Client: The target is the helix-turn-helix type 11 domain-containing protein from Oscillospiraceae.

Target sequence: MKAKEKQLLEYLKKHCPGRENAISGKQMKKRFRIHEAELRKLVHNLRVDGAPICSDRTGYFYPANAWEVIATIGHLRRMRDGVEKAIRSLERATGAFRLPGGGEADR

Starting minibinder sequence: MTPRERELLAEGARLVAKFKAVLKMPSSTLEGAERVAEAIEEVGQDIQDLDKAAVPYMKRNPEFKRKFQAIMLEGIRAFQASS

Modelled complex:
């Protein structure tokens, strides 16, 4: 586990137990002096490594019970399904474009 | 057991039954999967709120604690079995 990942996890465990004690993404970025992309990467890496970091619209927290984790799983599944919808839409859109110099290539 | 404690047990049973029903909803289509994921999040949040409300009563009444935790565990086991 990287040093900044460990620092973030320990902060959440100590100061953000349960949904009512969530820290906002804005406050997290300010505290750790990081940008949005790095915050998302740190949280992603921690979750992949097995740390049960929860989140909702209010921010990030360390779970107080399994139901907070289950709700976060539902949230992440919604995001996955939204990405799948976007991918399918983009796949359909490729049909609107033709190859450059198309007359020669069409043969 | 107090009327409030009985109310919390009844609400827990209702929410866990609702959650189990969500786990059985059709999800073979993308639209179905999206509906199920949204419902898992929503019912999960309702159960979180109930669990928090139950904390003071669990601290002072071991019988209530045992019954309430059994209901919560039933839902957790159902989720794990569906995963």
């Amino acid at each position: 586990m990287k040093a900044k990942e460990k620092q973030l996890l320990e902060y959440l465990k100590k100061h953000c137990p349960g949904r009512e004690n969530a820290i906002s993404g804005k406050q997290m970025k300010k505290r750790f002096r990081i940008h949005e992309a790095e915050l998302r990467k740190l949280v992603h890496n921690l979750r992949v490594d097995g740390a049960p970091i929860c989140s909702d619209r209010t921010g990030y927290f360390y779970p107080a019970n399994a139901w907070e984790v289950i709700a976060t799983i539902g949230h992440l599944r919604r995001m996955r399904d939204g990405v799948e919808k976007a991918i399918r839409s983009l796949e359909r859109a490729t049909g609107a474009f033709r190859l450059p110099g198309g007359g020669e290539a069409d043969r | 057991m107090t009327p409030r404690e009985r109310e919390l047990l009844a609400e827990g049973a209702r929410l866990v039954a609702k959650f189990k029903a969500v786990l059985k909803m059709p999800s073979s289509t993308l639209e179905g999967a999206e509906r199920v994921a949204e419902a898992i999040e929503e019912v999960g949040q309702d159960i979180q709120d109930l669990d928090k409300a139950a904390v003071p009563y669990m601290k002072r009444n071991p019988e209530f604690k045992r019954k309430f935790q059994a209901i919560m565990l039933e839902g957790i086991r159902a989720f794990q079995a569906s995963s």

Consultant: All structures and binding effects here are computed predictions, untested by experiment.

Client: Is the binder mutant with E38N and I47T an upgrade?

Consultant: No, a large predicted downgrade. The binder's E38 originally rests against target R78, and its I47 against target W67, but the mutant has no reliable modeled placement. Losing an acid beside arginine or a hydrophobic group beside tryptophan could each hurt, and the effects can't be separated. The start remains the working design.

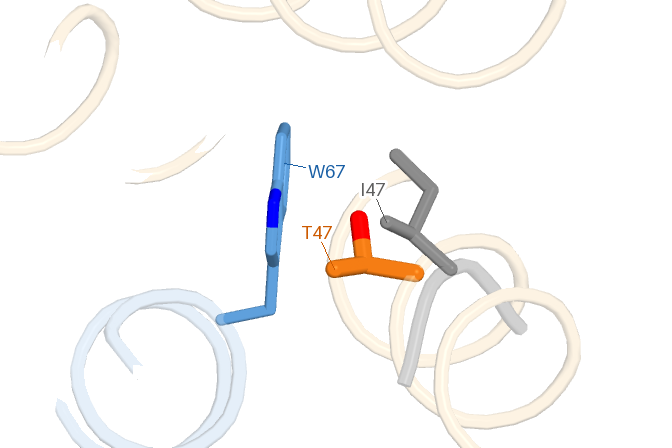
Binder replacement I47T beside target W67, with the old side chain gray, the new one orange and the target residue blue. In every panel, a dashed line is a polar contact in that particular model; the discussion ignores those that don't recur across predictions.

Client: Suppose someone swaps in A33S and D51H. Would that be an upgrade for binding?

Consultant: Yes, a predicted upgrade, and both enter the working design. Binder A33 only grazes target D81, whereas serine hydrogen-bonds to it, as the backbone of binder E34 now does. Binder H51 gives up aspartate's hydrogen bond to target N65 for a faint contact. The bonding to D81 plausibly helps, but neither replacement can take sole credit.

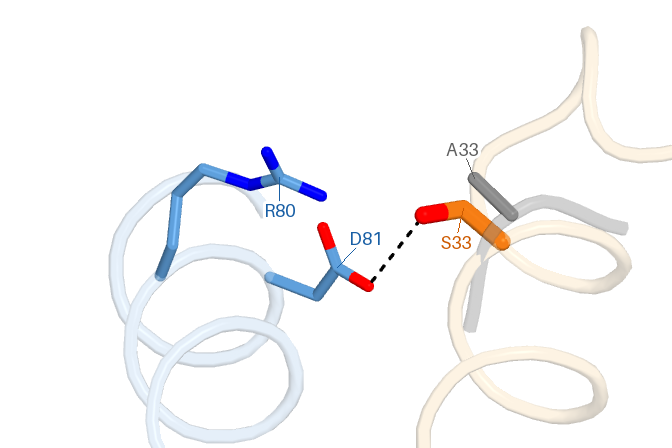
Binder replacement A33S with target R80 and D81.

Client: Does L30D render the binder less effective at binding the target?

Consultant: Yes, it's predicted to be less effective, so leucine stays. L30, in the binder's second helix, lies against target D81, E84, K85 and R88. Aspartate keeps only R88, through a salt bridge, and binder E34 loses its packing against D81. Leucine probably suits the carbon stems of these charged residues.

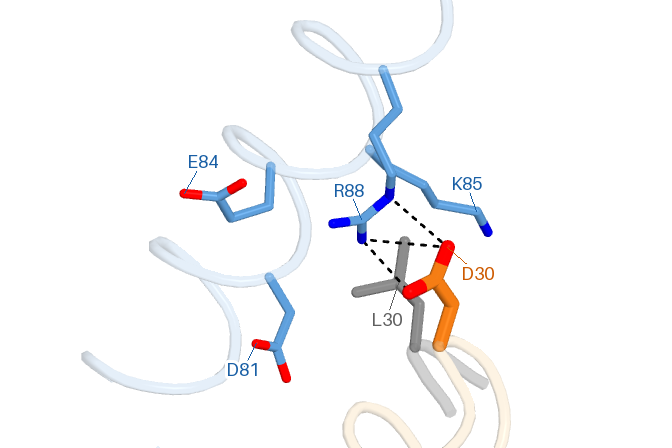
Binder replacement L30D with target D81, E84, K85 and R88.

Client: Is D49E an upgrade?

Consultant: Yes, a computed upgrade, and it's carried forward. Either acid forms a salt bridge with R19 in a target loop, while binder I40 loses contact with target I70 in the mutant. Glutamate's longer reach may ease the pairing, but the contacts don't explain the gain.

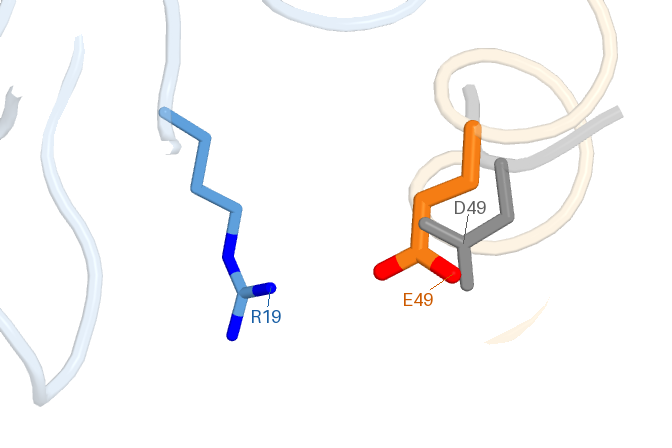
Binder replacement D49E with target R19.

Client: Suppose L30R goes in. Would binding get an upgrade?

Consultant: No, a large downgrade is expected, and the working design keeps L30. Leucine's broad contact with the target helix gives way to a positive charge near target R88. Repulsion probably compounds the lost packing.

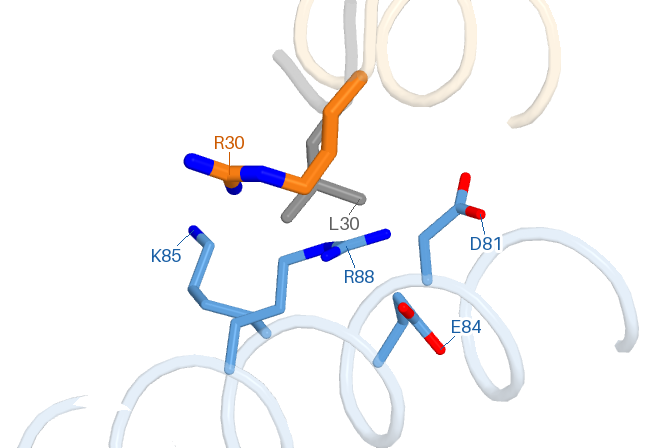
Binder replacement L30R with target D81, E84, K85 and R88.

Client: Does I47L make the binder less effective?

Consultant: No, more effective in the predictions, so L47 joins the working design. Both isomers sit against target W67. Elsewhere, binder I40 regains target I70 and binder K52 forms a salt bridge with target E68, while binder E49 loses its bridge to target R19. Leucine's different branching may let the helix settle better.

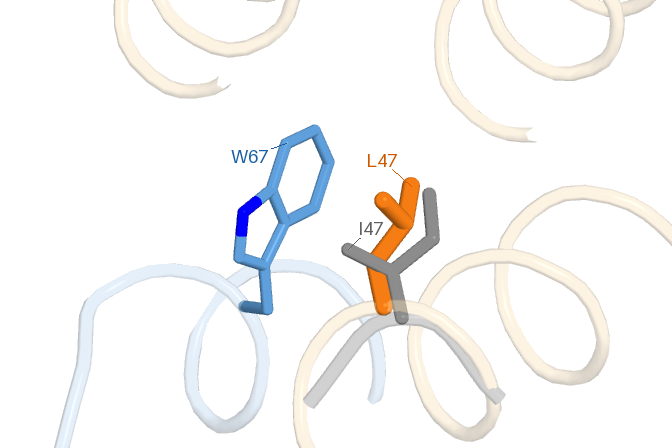
Binder replacement I47L with target W67.

Client: Is E41Y an upgrade?

Consultant: No, a steep predicted downgrade, so E41 stays. This binder glutamate lies over target G74 and H75, hydrogen-bonds to H75 and forms a salt bridge with target R78. Tyrosine touches those residues and target A71 but makes neither polar interaction. Binder H51 gains a hydrogen bond to target N65, while binder K52 loses its bridge to target E68. Extra packing apparently can't replace glutamate's polar pairing.

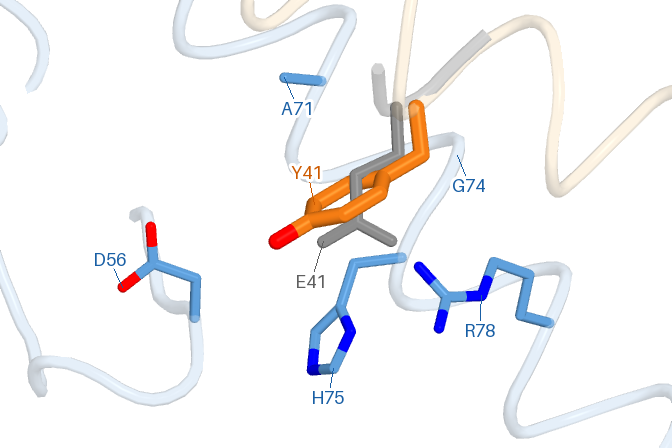
Binder replacement E41Y with target A71, G74, H75 and R78.

Client: Suppose someone swaps in G44I and H51I. Would that be an upgrade?

Consultant: No, a large computed downgrade, with no dependable bound arrangement, and neither is kept. In the working design, binder G44 just brushes target W67 and A71, and binder H51 leans on target N65. Isoleucine may crowd the space glycine leaves, or suit the polar asparagine poorly. This mutant can't tell those apart.

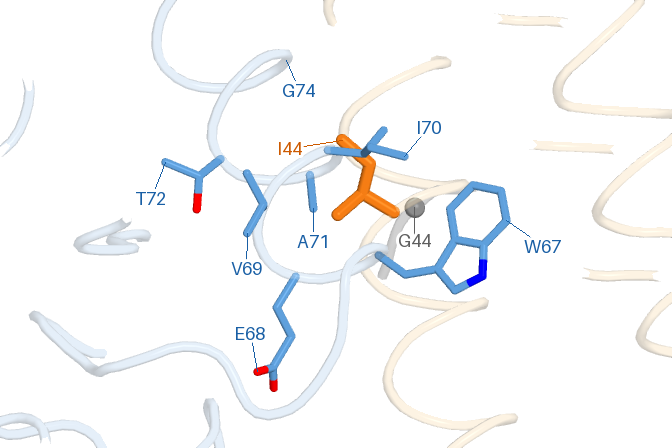
Binder replacement G44I laid onto the earlier design's pose, with target residues including W67, I70 and A71.

Client: Does E41F render the binder less effective?

Consultant: Yes, far less effective by prediction, so it's set aside. The mutant's placement is too uncertain to assign contacts. Phenylalanine can supply neither glutamate's hydrogen bond to target H75 nor its salt bridge to target R78, and its ring may also be too bulky.

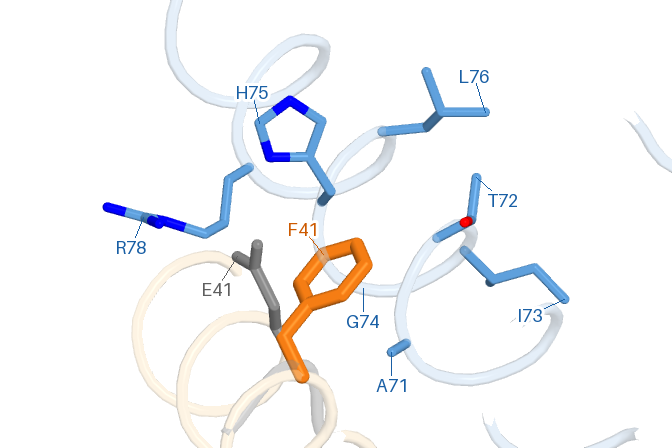
Binder replacement E41F laid onto the earlier design's pose, with target residues including G74, H75 and R78.

Client: Is L47M together with F79N an upgrade?

Consultant: No, a large predicted downgrade, and both are dropped. Binder M47 still meets target W67. F79, in the binder's third helix, covers target I70 and I73, whereas asparagine reaches only I70. Among other shifts, binder Q48 loses target W67 and binder K52 loses target E20, although binder I40 gains target R77. A small polar group on a hydrophobic patch is a likely cost, but methionine may contribute too.

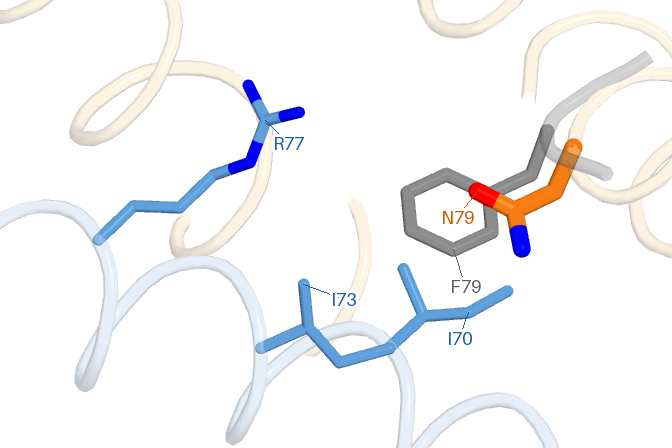
Binder replacement F79N with target I70, I73 and R77.

Client: Suppose the replacement is E41Q. Would that upgrade binding?

Consultant: No, it's modeled as a downgrade, so glutamate remains. Glutamine preserves the packing on target G74 and H75, but loses the hydrogen bond to H75 and trades the salt bridge with target R78 for a hydrogen bond. Since the shapes are so similar, the negative charge itself seems to matter.

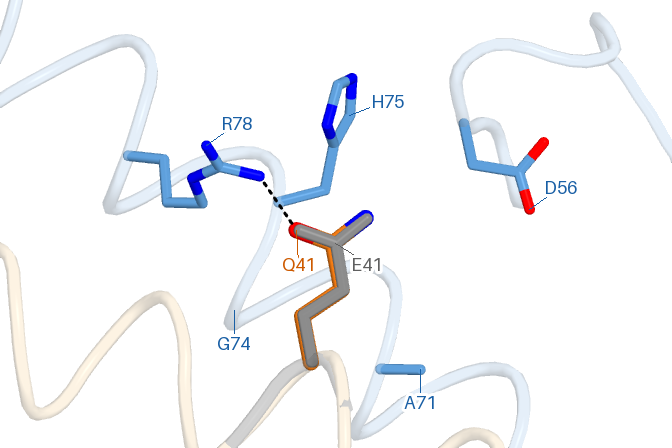
Binder replacement E41Q with target G74, H75 and R78.

Client: Does I40W leave the binder less effective?

Consultant: Yes, predicted binding is much weaker, and I40 stays. Like isoleucine, tryptophan contacts target I70 and G74, and it adds a hydrogen bond to the I70 backbone. However, binder E34, A37 and E41 lose their packing against target D81, R77 and G74, respectively. The big ring may wedge the helices apart.

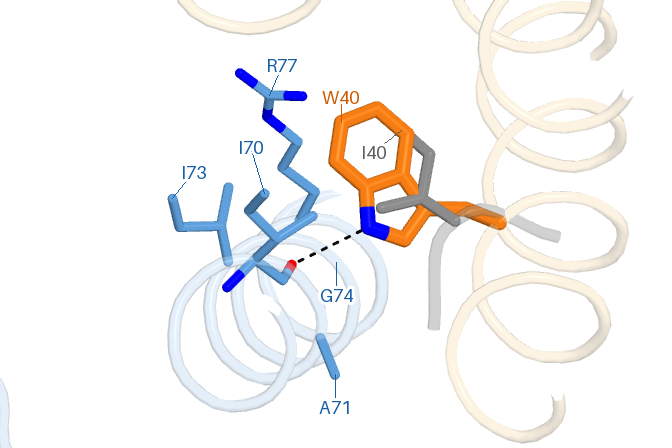
Binder replacement I40W with target I70, G74 and R77.

Client: Is L47R an upgrade?

Consultant: No, a major computed downgrade, so L47 is retained. Arginine still lies against target W67, but binder Q48 shifts from target W67 and E68 to target R19, and binder H51 loses its packing on target N65. New hydrogen bonds from binder S33 to target R80, and from the binder's M72 backbone to W67, apparently don't compensate. A long, charged side chain seems to unsettle this patch.

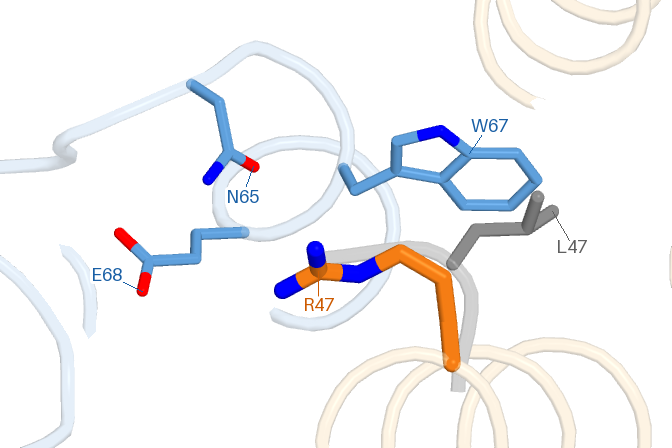
Binder replacement L47R with target N65, W67 and E68.

Client: Suppose someone swaps in F19W. Would that be an upgrade for binding?

Consultant: No, a large predicted downgrade, leaving the working design unchanged. F19 reaches from the binder's first helix to target W67 and I70. With tryptophan, no trustworthy complex emerges. The larger ring may not fit, though there are no contacts to confirm that.

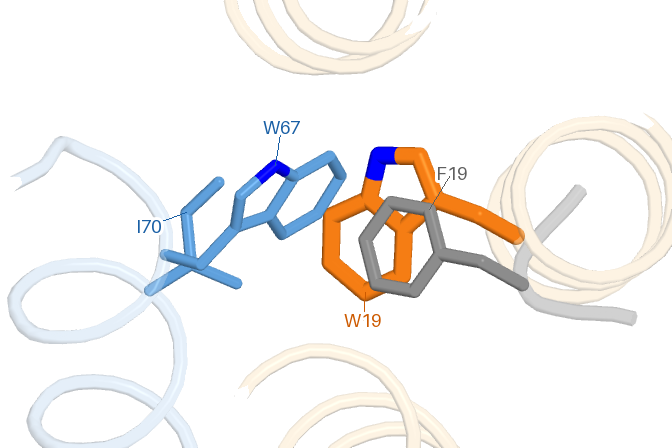
Binder replacement F19W with target W67 and I70.

Client: Does L30S render the binder less effective?

Consultant: Yes, it's expected to be less effective, so it isn't adopted. Serine only skims target R88 and gives up leucine's contacts with target D81, E84 and K85. As with aspartate and arginine, the likely cost is losing a well-fitting nonpolar surface.

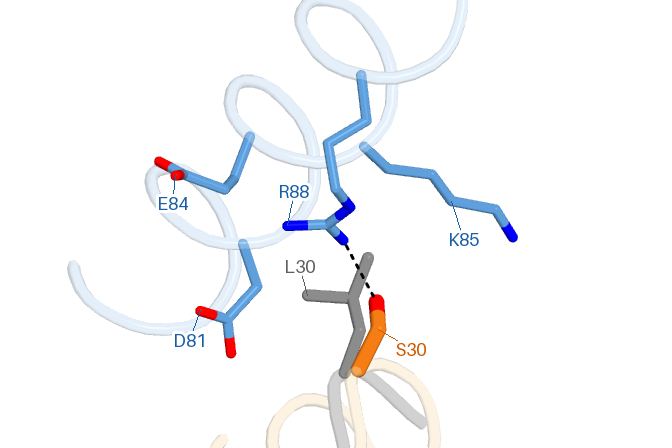
Binder replacement L30S with target D81, E84, K85 and R88.

Client: Is Q48A an upgrade?

Consultant: Yes, a predicted upgrade, and A48 enters the working design. Alanine keeps glutamine's contacts with target W67 and E68, and its backbone gains a hydrogen bond to target N65. A smaller side chain may permit a closer approach, apparently outweighing the new proximity of binder E49 to the like-charged target E20 and E68.

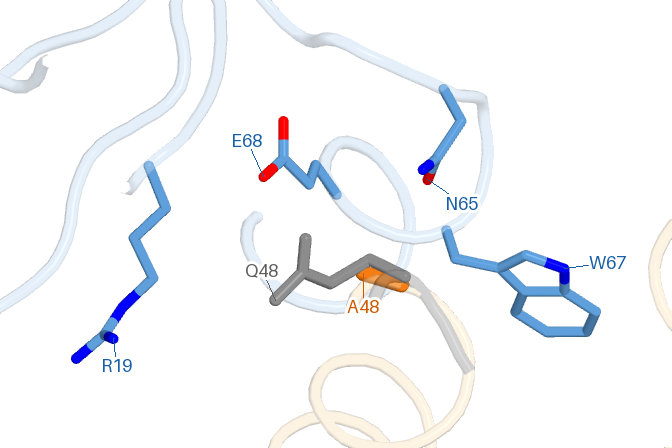
Binder replacement Q48A with target R19, N65, W67 and E68.

Client: Suppose A48L goes in. Would that be an upgrade?

Consultant: No, a large modeled downgrade, so alanine stays. Leucine touches target R19, N65 and E68, but loses target W67 and the backbone hydrogen bond to N65. Binder K52 also loses its bridge to E68. Although binder E49 escapes its like-charged neighbors and binder H51 hydrogen-bonds to N65, the added bulk probably spoils alanine's close fit.

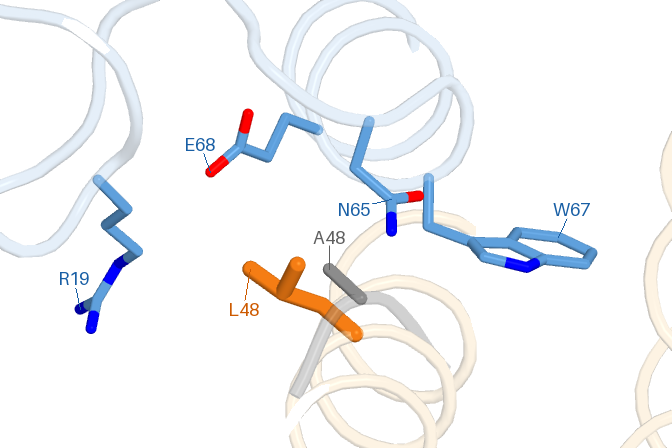
Binder replacement A48L with target R19, N65, W67 and E68.

Client: Which design ranks best overall?

Consultant: The one carrying A33S, I47L, Q48A, D49E and D51H. Its predicted binding is far better than the start's, and its interface is modeled with confidence.

Its sequence is: MTPRERELLAEGARLVAKFKAVLKMPSSTLEGSERVAEAIEEVGQDLAELHKAAVPYMKRNPEFKRKFQAIMLEGIRAFQASS

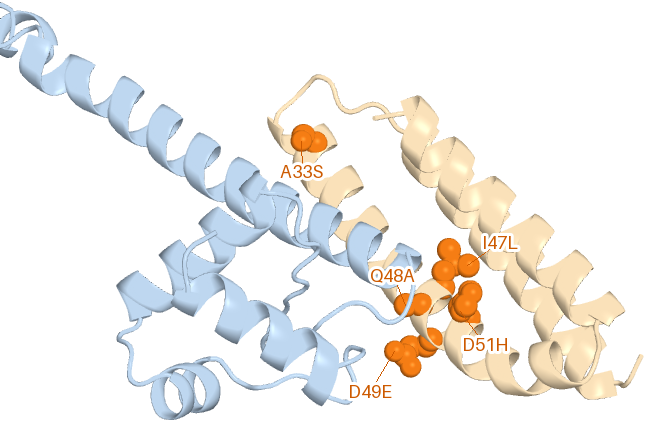
The whole final complex, with the target pale blue, the binder pale orange and side chains that differ from the start as orange spheres.

Client: What does this target want from a binder?

Consultant: The predictions favor hydrophobic cover for target W67, I70 and I73. The binder's second helix carries most of the interface and supplies I40 and L47 to that patch, supported by F19 from the first helix and M72, I76 and F79 from the third. Binder position 30 favors leucine too, even though its target neighbors are charged.

Among polar contacts, the predictions favor glutamate at binder position 41, paired with target H75 and R78, and glutamate over aspartate at 49, for unclear reasons. Binder S33, facing target D81, and H51, facing target N65, are supported only as a pair. Binder K52 complements target E20 and E68.

Small residues appear to suit the close approach to target W67: alanine at binder position 48 and, less certainly, glycine at 44. On the binder, the predictions argue against tryptophan at 19 or 40, aromatic rings or a neutral amide at 41, arginine at 47, leucine at 48, and charged or small polar residues at 30. A new hydrogen bond or salt bridge should always be weighed against the packing it displaces.